The feature to notice first on this target is a tyrosine in an exposed loop, with a proline just before it and a serine and glycine just after. It gives a binder an aromatic face to pack on and nearby backbone to hydrogen-bond with. The target is a 2'-5' RNA ligase from a species of the bacterium Afipia (the sequence may be one domain of it), and the binder is a nanobody. All structures here are computed, and the binding changes are a model's predictions, not observations.

Target: MAVFMRNSPLQLPLAFEHPLADDFVFFALLPPRESCPAIIELAKRCRADLGLRGAVFAPDRFHVSLHGFGPYSGLPGDVVAMARTAAASISAPVFDVVFDRAVSFWTKRPRRPFVLRAGGDVVALSAFHRTLGLALTRSGLSRVNSHFTPHMTLLYDRVLVPEHEIETMRWTVREFVLIHSLQGQTRYIELGRWPLQDC
Starting nanobody: QVQLQESGGGLVQPGGSLRLSCAASGSLFENNTMGWYRQTPGNQRELVATIDHIGYIRYADSLKGRFTISRENAENTVYLQMNSLKPEDTAIYYCKYAGVDLDGQIETYWGQGTQVTVSS

Here is the predicted structure of the unmutated complex.
């Protein structure tokens, strides 16, 4: 029996809500711990100024997504292995993330992401995304989407906010992570973490 | 928001072949996986085969070699070629589309199901 139903009955103290839940694996940039209070304060200020009511994310949920894989039924060990091999091959310099705009992304769900993004050029971040994509191809994964919409979600809300300027949020990216996300779960599982190089 | 149109099921003799197809339309996702699951009465759906948008394929171990999944990206259509069919392959076959939005949330859609019956 291949993918079995042995996902099934008694895996954990608390059973999965959906036995056919999918797995998503993605690379991400996490803001450093010392930047999180400033991010939270910015989010709270935006929330107050714009009349938003959604809860600001907990610090361990903030991230900027890079390349992703899946979704899959069951976490594929070979995809994870190839992703780890690609990540380990990267020697790239540290760079800054710079966000100076906020906006709501439209979705069909009533609570929509309110996100930070860059209004201008994202040369270093885009170059890193491209470097990672090339390394993934060399490790045996096909090149993932060339489209890249760098952003960081602060909260979900029903109010759609048009793009506007904010106080610049900046931090230095010194490492990147591989994350496992399971459908219906709010907790991310770290699969790996790799440093970037000081110049 | 994603609509799935399945076709290709029916009645076949043992040893015969069928080709299932499933076309996805609507508000599609760049990161997505399509595939086939099957279900017999009283049992949970079980994986048959999946293929993601970049061509990574998985099969149920017991079906590898007899079934082949393929995908036409331009039409967002997945095909399941089923050869050397056996009575135990009798089941309802469901198309599944699972997409990931820009915020990393997974959305799952199922087709209506297509009956495949292999005469005993």
């Amino acid at each position: 029996m291949a993918v079995f139903m042995r996902n099934s009955p008694l895996q954990l103290p608390l059973a999965f809500e959906h036995p056919l839940a999918d797995d998503f694996v993605f690379f991400a940039l996490l803001p450093p711990r010392e930047s999180c209070p400033a991010i939270i304060e910015l989010a709270k200020r935006c929330r107050a100024d714009l009349g938003l009511r959604g809860a600001v994310f907990a610090p361990d949920r903030f991230h900027v997504s890079l390349h992703g894989f899946g979704p899959y039924s069951g976490l594929p060990g070979d995809v994870v292995a190839m992703a780890r091999t690609a990540a380990a091959s990267i020697s790239a310099p540290v760079f800054d993330v710079v966000f100076d705009r906020a906006v709501s992304f439209w979705t069909k769900r009533p609570r929509r992401p309110f996100v930070l993004r860059a209004g201008g050029d994202v040369v270093a971040l885009s170059a890193f995304h491209r470097t990672l994509g090339l390394a993934l191809t060399r490790s045996g994964l096909s090149r993932v989407n060339s489209h890249f919409t760098p952003h960081m979600t602060l909260l979900y809300d029903r109010v759609l906010v048009p793009e506007h300027e904010i106080e610049t949020m900046r931090w230095t990216v010194r490492e990147f992570v591989l994350i496992h996300s399971l459908q219906g779960q709010t907790r991310y599982i770290e699969l790996g973490r790799w440093p970037l190089q000081d110049c | 928001q994603v609509q799935l149109q399945e076709s290709g099921g029916g009645l076949v003799q043992p040893g015969g072949s069928l080709r299932l197809s499933c076309a996805a339309s609507g508000s599609l996702f760049e990161n997505n996986t399509m595939g086939w699951y099957r279900q017999t009465p009283g049992n949970q759906r079980e994986l048959v085969a999946t293929i993601d948008h970049i061509g990574y394929i998985r099969y149920a171990d017991s079906l590898k070699g007899r079934f082949t999944i393929s995908r036409e990206n331009a039409e967002n259509t997945v095909y399941l070629q089923m050869n050397s069919l056996k009575p135990e392959d009798t089941a309802i076959y469901y198309c599944k589309y699972a997409g990931v939005d820009l915020d990393g949330q997974i959305e799952t859609y199922w087709g209506q199901g297509t009956q495949v019956t292999v005469s005993s």

Numbering simply runs along each chain, so it won't match antibody schemes. The loop tyrosine is the target's Tyr72. In the starting model, the binder's CDR2 covers it, with Tyr56 also reaching the target's Asp78. CDR3 lies over Phe24 and Pro71 and places acids near the basic Arg109. Each candidate below is compared with the template, meaning the best design so far.

The first candidate pairs Thr33→Val in CDR1 with Val100→Phe in CDR3. Thr33 hydrogen-bonds to the backbone of the target's Pro71 and packs against that proline; Val100 packs on Phe24 and Pro71. The model says the pair weakens the interface, so the template stays. Phe100 keeps its predecessor's contacts, while Val33 moves to Gly70 and Tyr72 as the pose shifts. Valine can't replace threonine's hydrogen bond, which may be part of the cost, but the two swaps aren't separated.

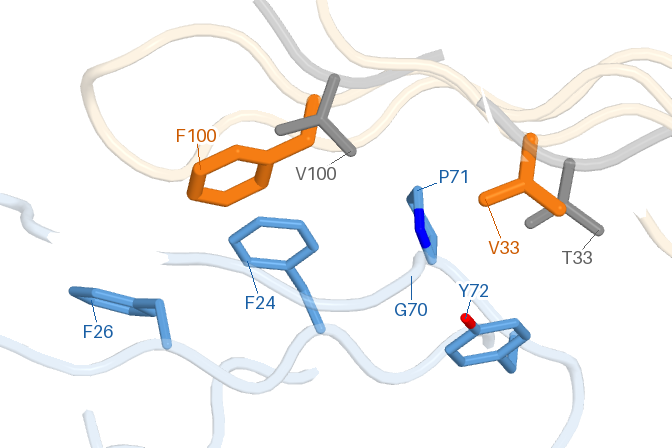
Close-up of Thr33→Val and Val100→Phe, old side chains gray and new ones orange, with the target's Phe24, Phe26, Gly70, Pro71 and Tyr72 in blue. In every panel, a dashed line is a polar contact in that particular model; the text follows the consensus of the predictions, so the two can differ.

Next is Arg58→Gln in CDR2. Arg58 hydrogen-bonds to the backbone of the target's Ser73 and Gly74. The predicted affinity conferred by Arg58→Gln exceeds that of the template, so Gln58 is carried forward. The new side chain packs on Tyr72 and keeps the hydrogen bond to Ser73's backbone. A likely reason is that glutamine can still hydrogen-bond here without bringing a positive charge that has no acidic partner in the model.

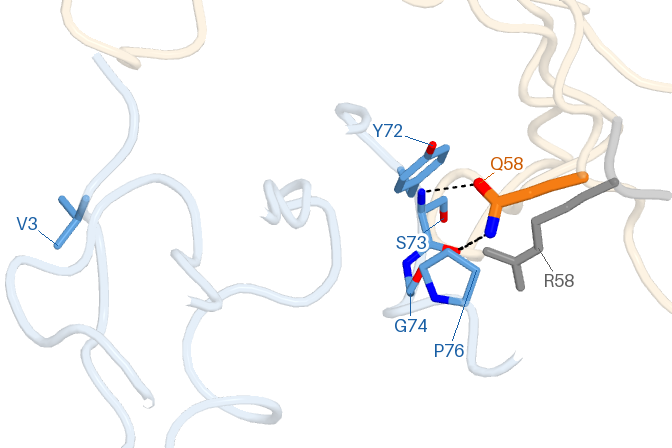
Close-up of Arg58→Gln with the target's Val3, Tyr72, Ser73, Gly74 and Pro76.

Glu107→Asp is a small CDR3 swap. Glu107 forms a salt bridge with the target's Arg109. This swap seems to leave predicted affinity about where it was, and the template is unchanged. Asp107 keeps the salt bridge and also packs on Lys108. The charge is the same and only the length differs, which probably explains the small effect.

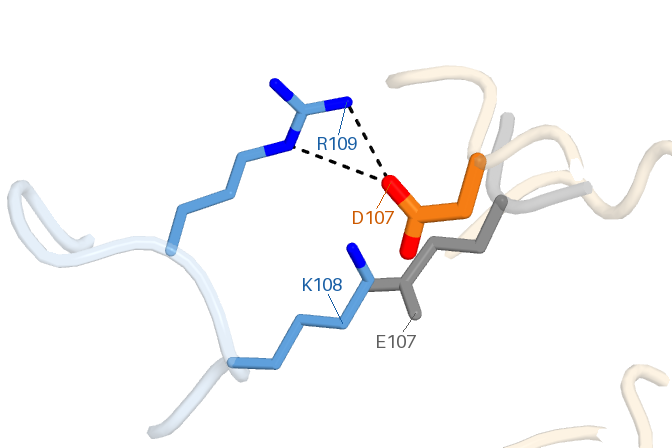
Close-up of Glu107→Asp with the target's Lys108 and Arg109.

The next candidate repeats Glu107→Asp and adds Leu102→Met, also in CDR3. Leu102 packs on the target's Phe105, and Glu107 again pairs with Arg109. Under the double swap, predicted affinity roughly holds steady, and the template stays. Met102 still packs on Phe105 and adds Thr149, while Asp107 keeps its salt bridge. Methionine is hydrophobic like leucine, so it plausibly fills the same role.

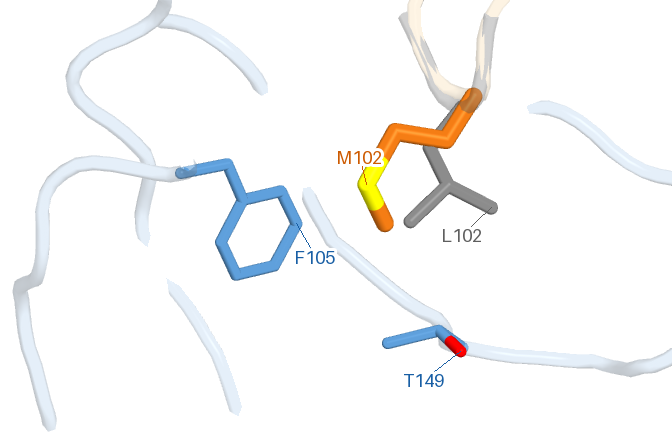
Close-up of Leu102→Met with the target's Phe105 and Thr149.

Now Asn31→Leu in CDR1 comes with His53→Asp in CDR2. Neither old residue has a steady contact with the target. Of the two, the predicted better binder is the variant, so both swaps join the template. Leu31 packs on the target's Phe24 and Gly68, and Asp53 forms a salt bridge with Arg143. Greasy against aromatic and acid against base are both sensible matches, but nothing here says how the gain divides between them.

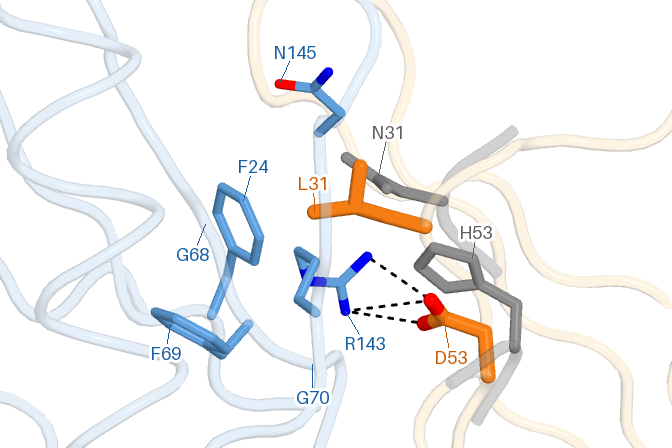
Close-up of Asn31→Leu and His53→Asp with the target's Phe24, Gly68, Phe69, Gly70, Arg143 and Asn145.

Asp52→Tyr puts a large aromatic into CDR2. Asp52 hydrogen-bonds to the target's Tyr72 and packs on it. The model says Asp52→Tyr weakens the interface, and the template keeps Asp52. Tyr52 still packs on Tyr72 and gains a hydrogen bond to Ser73's backbone, but the binder's Tyr56 and Gln58 both lose their packing on Tyr72. The bulkier side chain may be crowding its neighbors.

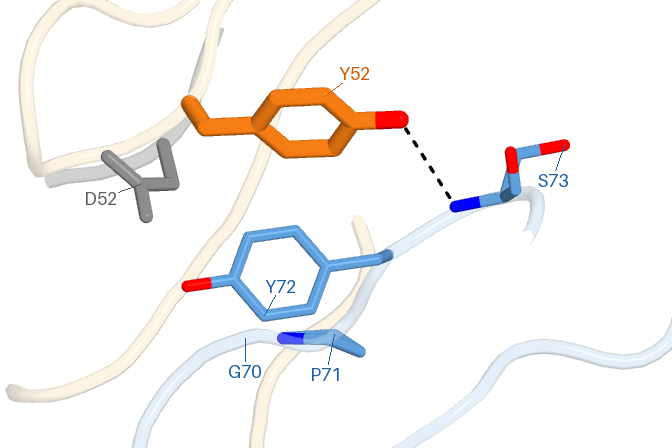
Close-up of Asp52→Tyr with the target's Gly70, Pro71, Tyr72 and Ser73.

Another pair combines Ile57→Lys in CDR2 with Glu107→Asp. Ile57 has no steady target contact; Glu107 packs on Lys108 and holds its salt bridge with Arg109. The predicted affinity conferred by this pair about equals that of the template, which stays as it is. Lys57 also finds no steady contact, and Asp107 now pairs with both Lys108 and Arg109. A residue that doesn't touch the target before or after has little direct way to matter.

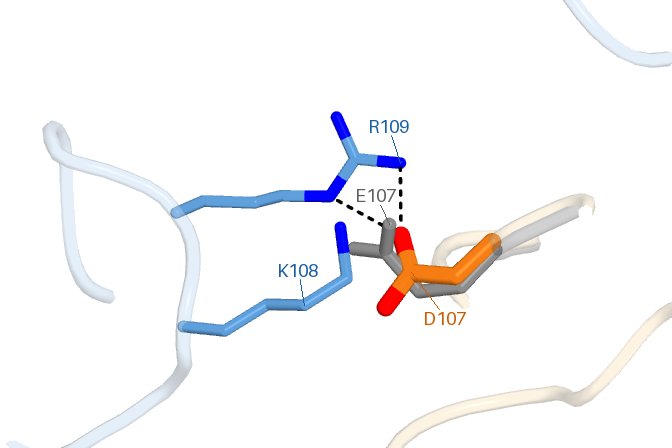
Close-up of Glu107→Asp with the target's Lys108 and Arg109.

Gln58→Met is tried with Tyr109→Met at the end of CDR3. In the current template, Gln58 packs on Tyr72 and hydrogen-bonds to the backbone of Ser73 and Gly74, while Tyr109 hydrogen-bonds to the target's Lys108. The pair seems to diminish predicted affinity, so the template stays. Met58 keeps only the packing on Tyr72, Met109 has no steady contact, and the pose shifts. Methionine's side chain can't stand in for either polar one, a plausible cause of the loss.

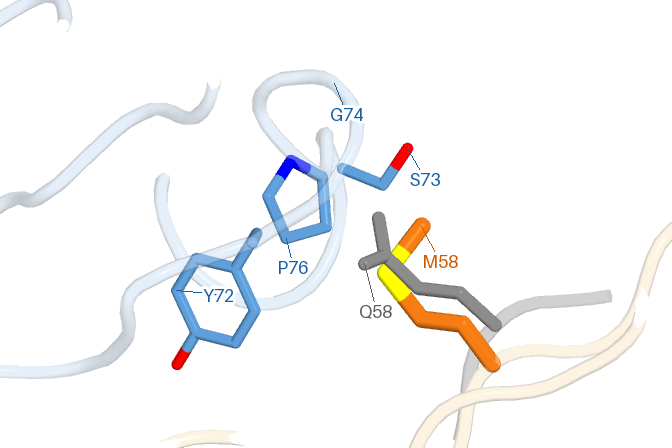
Close-up of Gln58→Met with the target's Tyr72, Ser73, Gly74 and Pro76.

Ile106→Glu changes a CDR3 residue that packs on the target's Asp22, Pro71 and Gln183, while its backbone hydrogen-bonds to Arg109. Under Ile106→Glu, predicted affinity drops sharply, and the template is kept. The model can't settle on a reliable placement for this variant, so there are no new contacts to interpret. Putting a negative charge beside Asp22, in a spot that held a greasy side chain, is a likely problem.

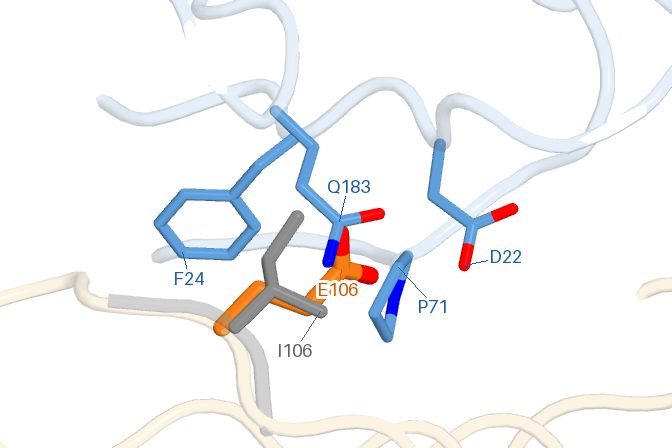
Ile106→Glu, with the variant laid onto the earlier design's pose, near the target's Asp22, Phe24, Pro71 and Gln183.

Thr33→Ile changes CDR1 alone. Thr33 still hydrogen-bonds to Pro71's backbone and packs on the proline. Of the two, the predicted better binder is the template, which therefore stays. Ile33 packs on both Pro71 and Tyr72, yet the hydrogen bond is gone. The extra greasy contact apparently doesn't make up for it.

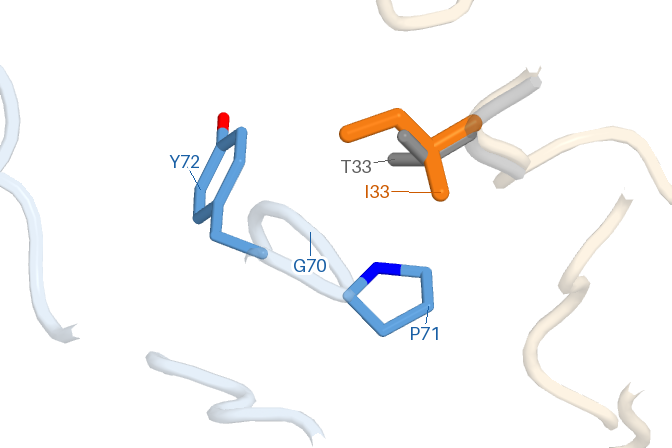
Close-up of Thr33→Ile with the target's Gly70, Pro71 and Tyr72.

Tyr56→Thr is paired with Thr108→Ile. Tyr56 packs on the target's Tyr72, Pro76, Asp78 and Val79 and hydrogen-bonds to Asp78; Thr108 sits only loosely near Asp22 and Gln183. The model says the pair weakens the interface, and neither swap is kept. Thr56 has just a marginal contact with Ser142, while Ile108 packs on Asp22 and Gln183 in a shifted pose. Threonine is probably too small to cover what the tyrosine covered, though the swaps remain tied together.

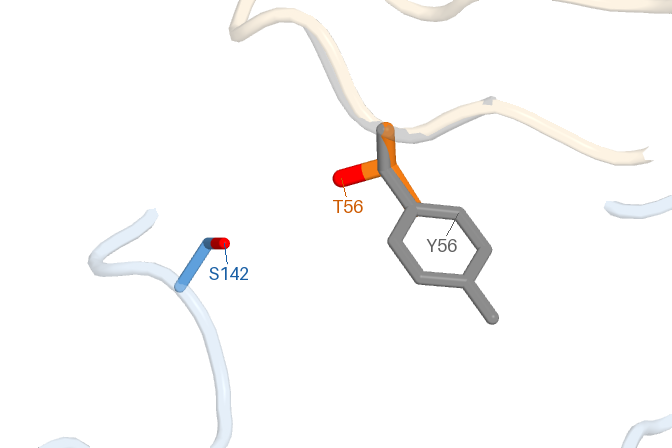
Tyr56→Thr, with the old binder laid onto the new pose, near the target's Ser142.

Glu107→Trp swaps an acid for a large aromatic. Glu107 packs on Lys108 and forms a salt bridge with Arg109. The predicted affinity conferred by Glu107→Trp is about equal to the template's, so the template doesn't change. Trp107 packs on the target's Thr107, Lys108 and Arg109. Its broad surface may compensate for the lost charge pair.

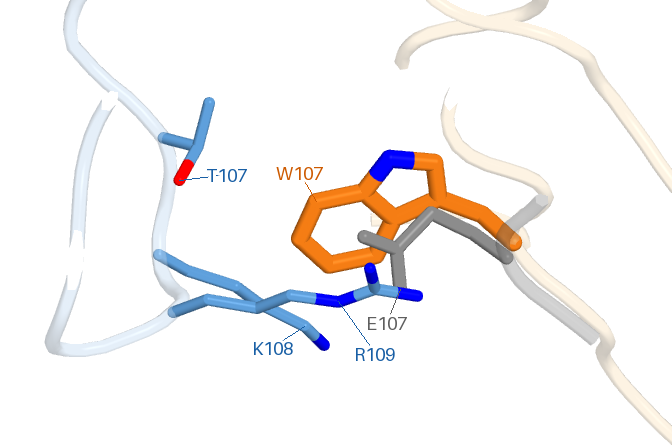
Close-up of Glu107→Trp with the target's Thr107, Lys108 and Arg109.

Asp101→Trp makes a similar change elsewhere in CDR3. Asp101 paired with Arg109 in the starting model, but in the current template it has only a faint contact with the target's Thr107. The swap seems to diminish predicted affinity by a large margin, and Asp101 stays. Trp101 packs on Arg109, Arg111 and Tyr156, but the pose shifts and Asp52 loses its hydrogen bond to Tyr72. The tryptophan's bulk may be forcing that move.

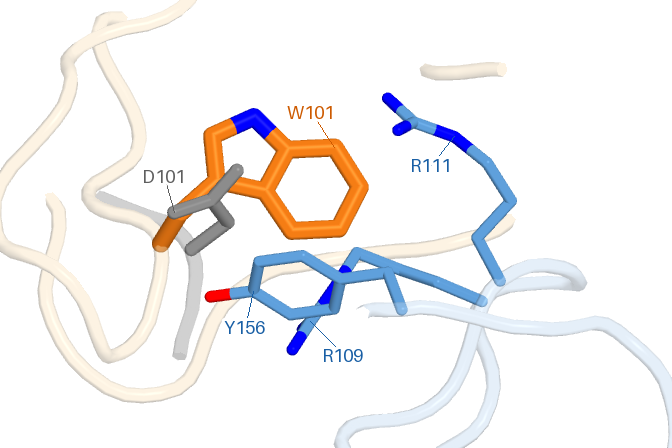
Asp101→Trp, with the old binder laid onto the new pose, near the target's Arg109, Arg111 and Tyr156.

Gln58→Val comes with Tyr109→Glu. As before, Gln58 packs on Tyr72 and hydrogen-bonds to the backbone of Ser73 and Gly74, and Tyr109 hydrogen-bonds to Lys108. Under this pair, predicted affinity falls a long way, so the template holds. Neither new side chain has a steady target contact, and the pose shifts. Valine is short and can't hydrogen-bond through its side chain, which fits the loss at 58, but the share due to Glu109 is unknown.

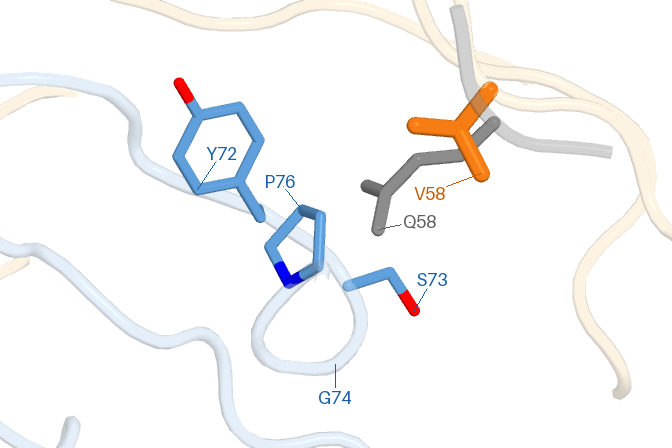
Close-up of Gln58→Val with the target's Tyr72, Ser73, Gly74 and Pro76.

Asp52→Thr returns to CDR2, alongside Glu107→Asp. Asp52 hydrogen-bonds to and packs on Tyr72; Glu107 packs on Lys108 and pairs with Arg109. Of the two, the predicted better binder is the variant, and both swaps enter the template. Thr52 keeps the packing on Tyr72 without the hydrogen bond, and Asp107 keeps the salt bridge. Asp107 was roughly neutral in earlier candidates, which hints that the small, uncharged Thr52 matters more, but this pair doesn't prove it.

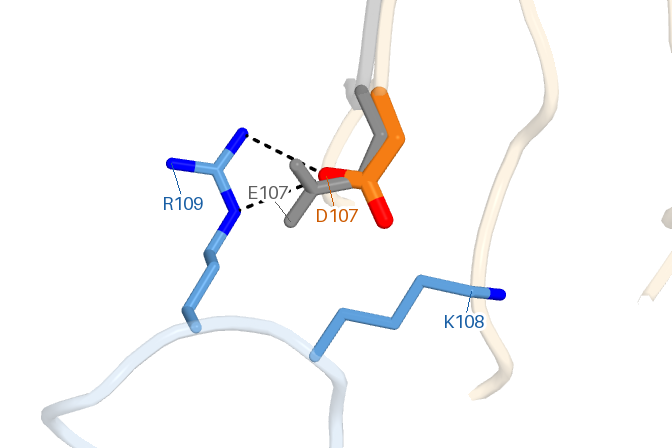
Close-up of Glu107→Asp with the target's Lys108 and Arg109.

Thr33→Lys is joined by Tyr56→Trp. Thr33 has its hydrogen bond to Pro71's backbone and its packing there; Tyr56 packs on Tyr72, Pro76, Asp78 and Val79 and hydrogen-bonds to Asp78. The model says this pair weakens the interface severely, and the template stays. Lys33 gains a salt bridge with Asp22 and a hydrogen bond to Ser73, but Trp56 packs only on Tyr72. Losing both residues' original hydrogen bonds may outweigh the new charge pair.

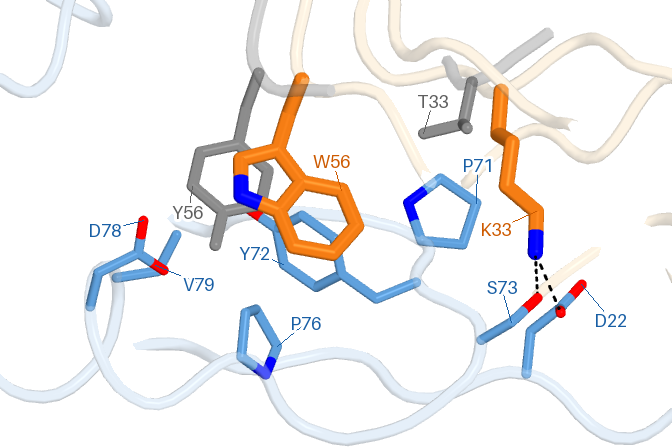
Close-up of Thr33→Lys and Tyr56→Trp with the target's Asp22, Pro71, Tyr72, Ser73, Pro76, Asp78 and Val79.

Leu102→Tyr and Ile106→Trp enlarge two CDR3 residues together. Leu102 packs on Phe105; Ile106 packs on Asp22, Pro71 and Gln183, with its backbone hydrogen-bonded to Arg109. The predicted affinity conferred by the pair trails that of the template, which is retained. Tyr102 still packs on Phe105, and Trp106 keeps the old contacts while adding Asp23 and Phe24. The contacts don't explain the loss; excess bulk is only a possibility.

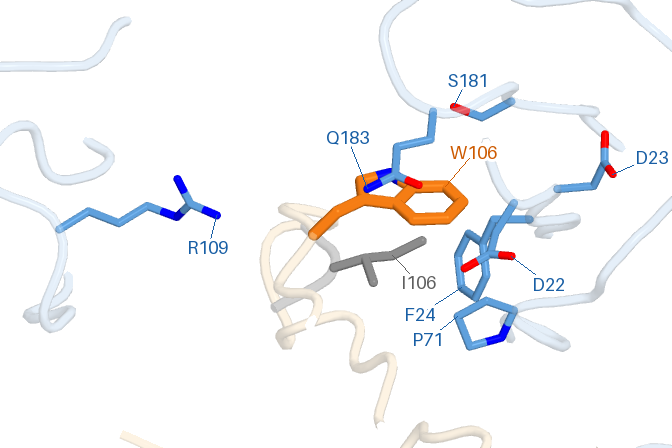
Close-up of Ile106→Trp with the target's Asp22, Asp23, Phe24, Pro71, Arg109, Ser181 and Gln183.

Leu31→Asn restores the starting CDR1 residue, with Tyr56→Arg beside it. Leu31 packs on Phe24 and Gly68; Tyr56 packs around Tyr72, Pro76 and Val79 and hydrogen-bonds to Asp78. The pair seems to diminish predicted affinity, so the template stands. Asn31 hydrogen-bonds to Arg143, and Arg56 forms a salt bridge with Asp78 while keeping much of the packing. Asparagine gives up the greasy contact with Phe24, a possible cause, but the two effects can't be separated.

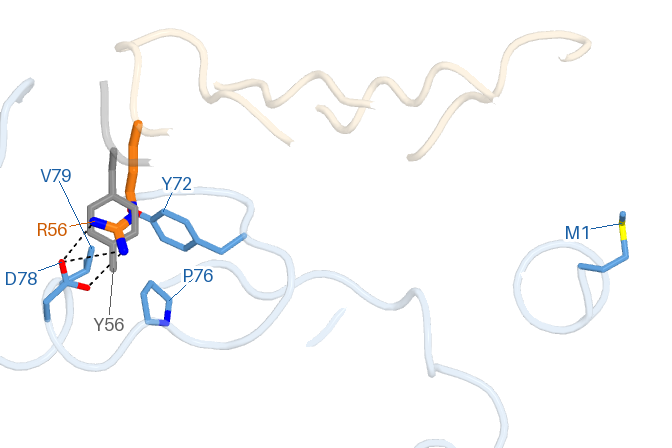
Close-up of Tyr56→Arg with the target's Met1, Tyr72, Pro76, Asp78 and Val79.

The overall best is therefore the starting nanobody with Asn31→Leu, Asp52→Thr, His53→Asp, Arg58→Gln and Glu107→Asp, and it is predicted to bind far better than the unmodified start.

Final nanobody: QVQLQESGGGLVQPGGSLRLSCAASGSLFELNTMGWYRQTPGNQRELVATITDIGYIQYADSLKGRFTISRENAENTVYLQMNSLKPEDTAIYYCKYAGVDLDGQIDTYWGQGTQVTVSS

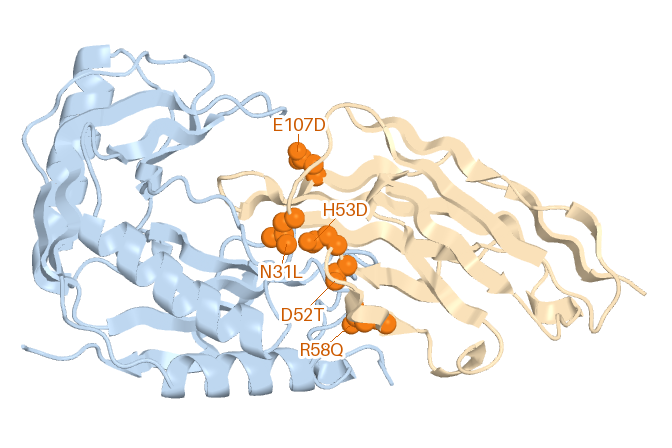
The whole final complex, target pale blue and binder pale orange, with the side chains that differ from the start shown as orange spheres.

So what does this target want? Around Tyr72, the predictions favor a binder that packs closely and hydrogen-bonds to the loop's backbone. Thr33 suits Pro71: isoleucine alone does worse, and valine and lysine also lose, in pairs. At 58, glutamine beats arginine outright, while methionine and valine lose alongside changes at Tyr109. At 52, tyrosine is worse, and small threonine looks better, though it arrives with Asp107. Tyr56 is worth keeping for its reach to Asp78; threonine, tryptophan and arginine all lose there, each with a second swap.

Near Phe24, a greasy residue at 31 looks useful, and an acid at 53 suits Arg143, but their gain is shared. At 106, the predictions favor isoleucine: avoid glutamate beside Asp22, and be wary of tryptophan, which was tested only with Tyr102. Leu102 belongs on Phe105, where methionine looks tolerable. Facing Lys108 and Arg109, position 107 is forgiving, accepting glutamate, aspartate or tryptophan, but Asp101 shouldn't become tryptophan. More contacts don't guarantee a better prediction; keeping the Tyr72 loop well covered is the safer bet.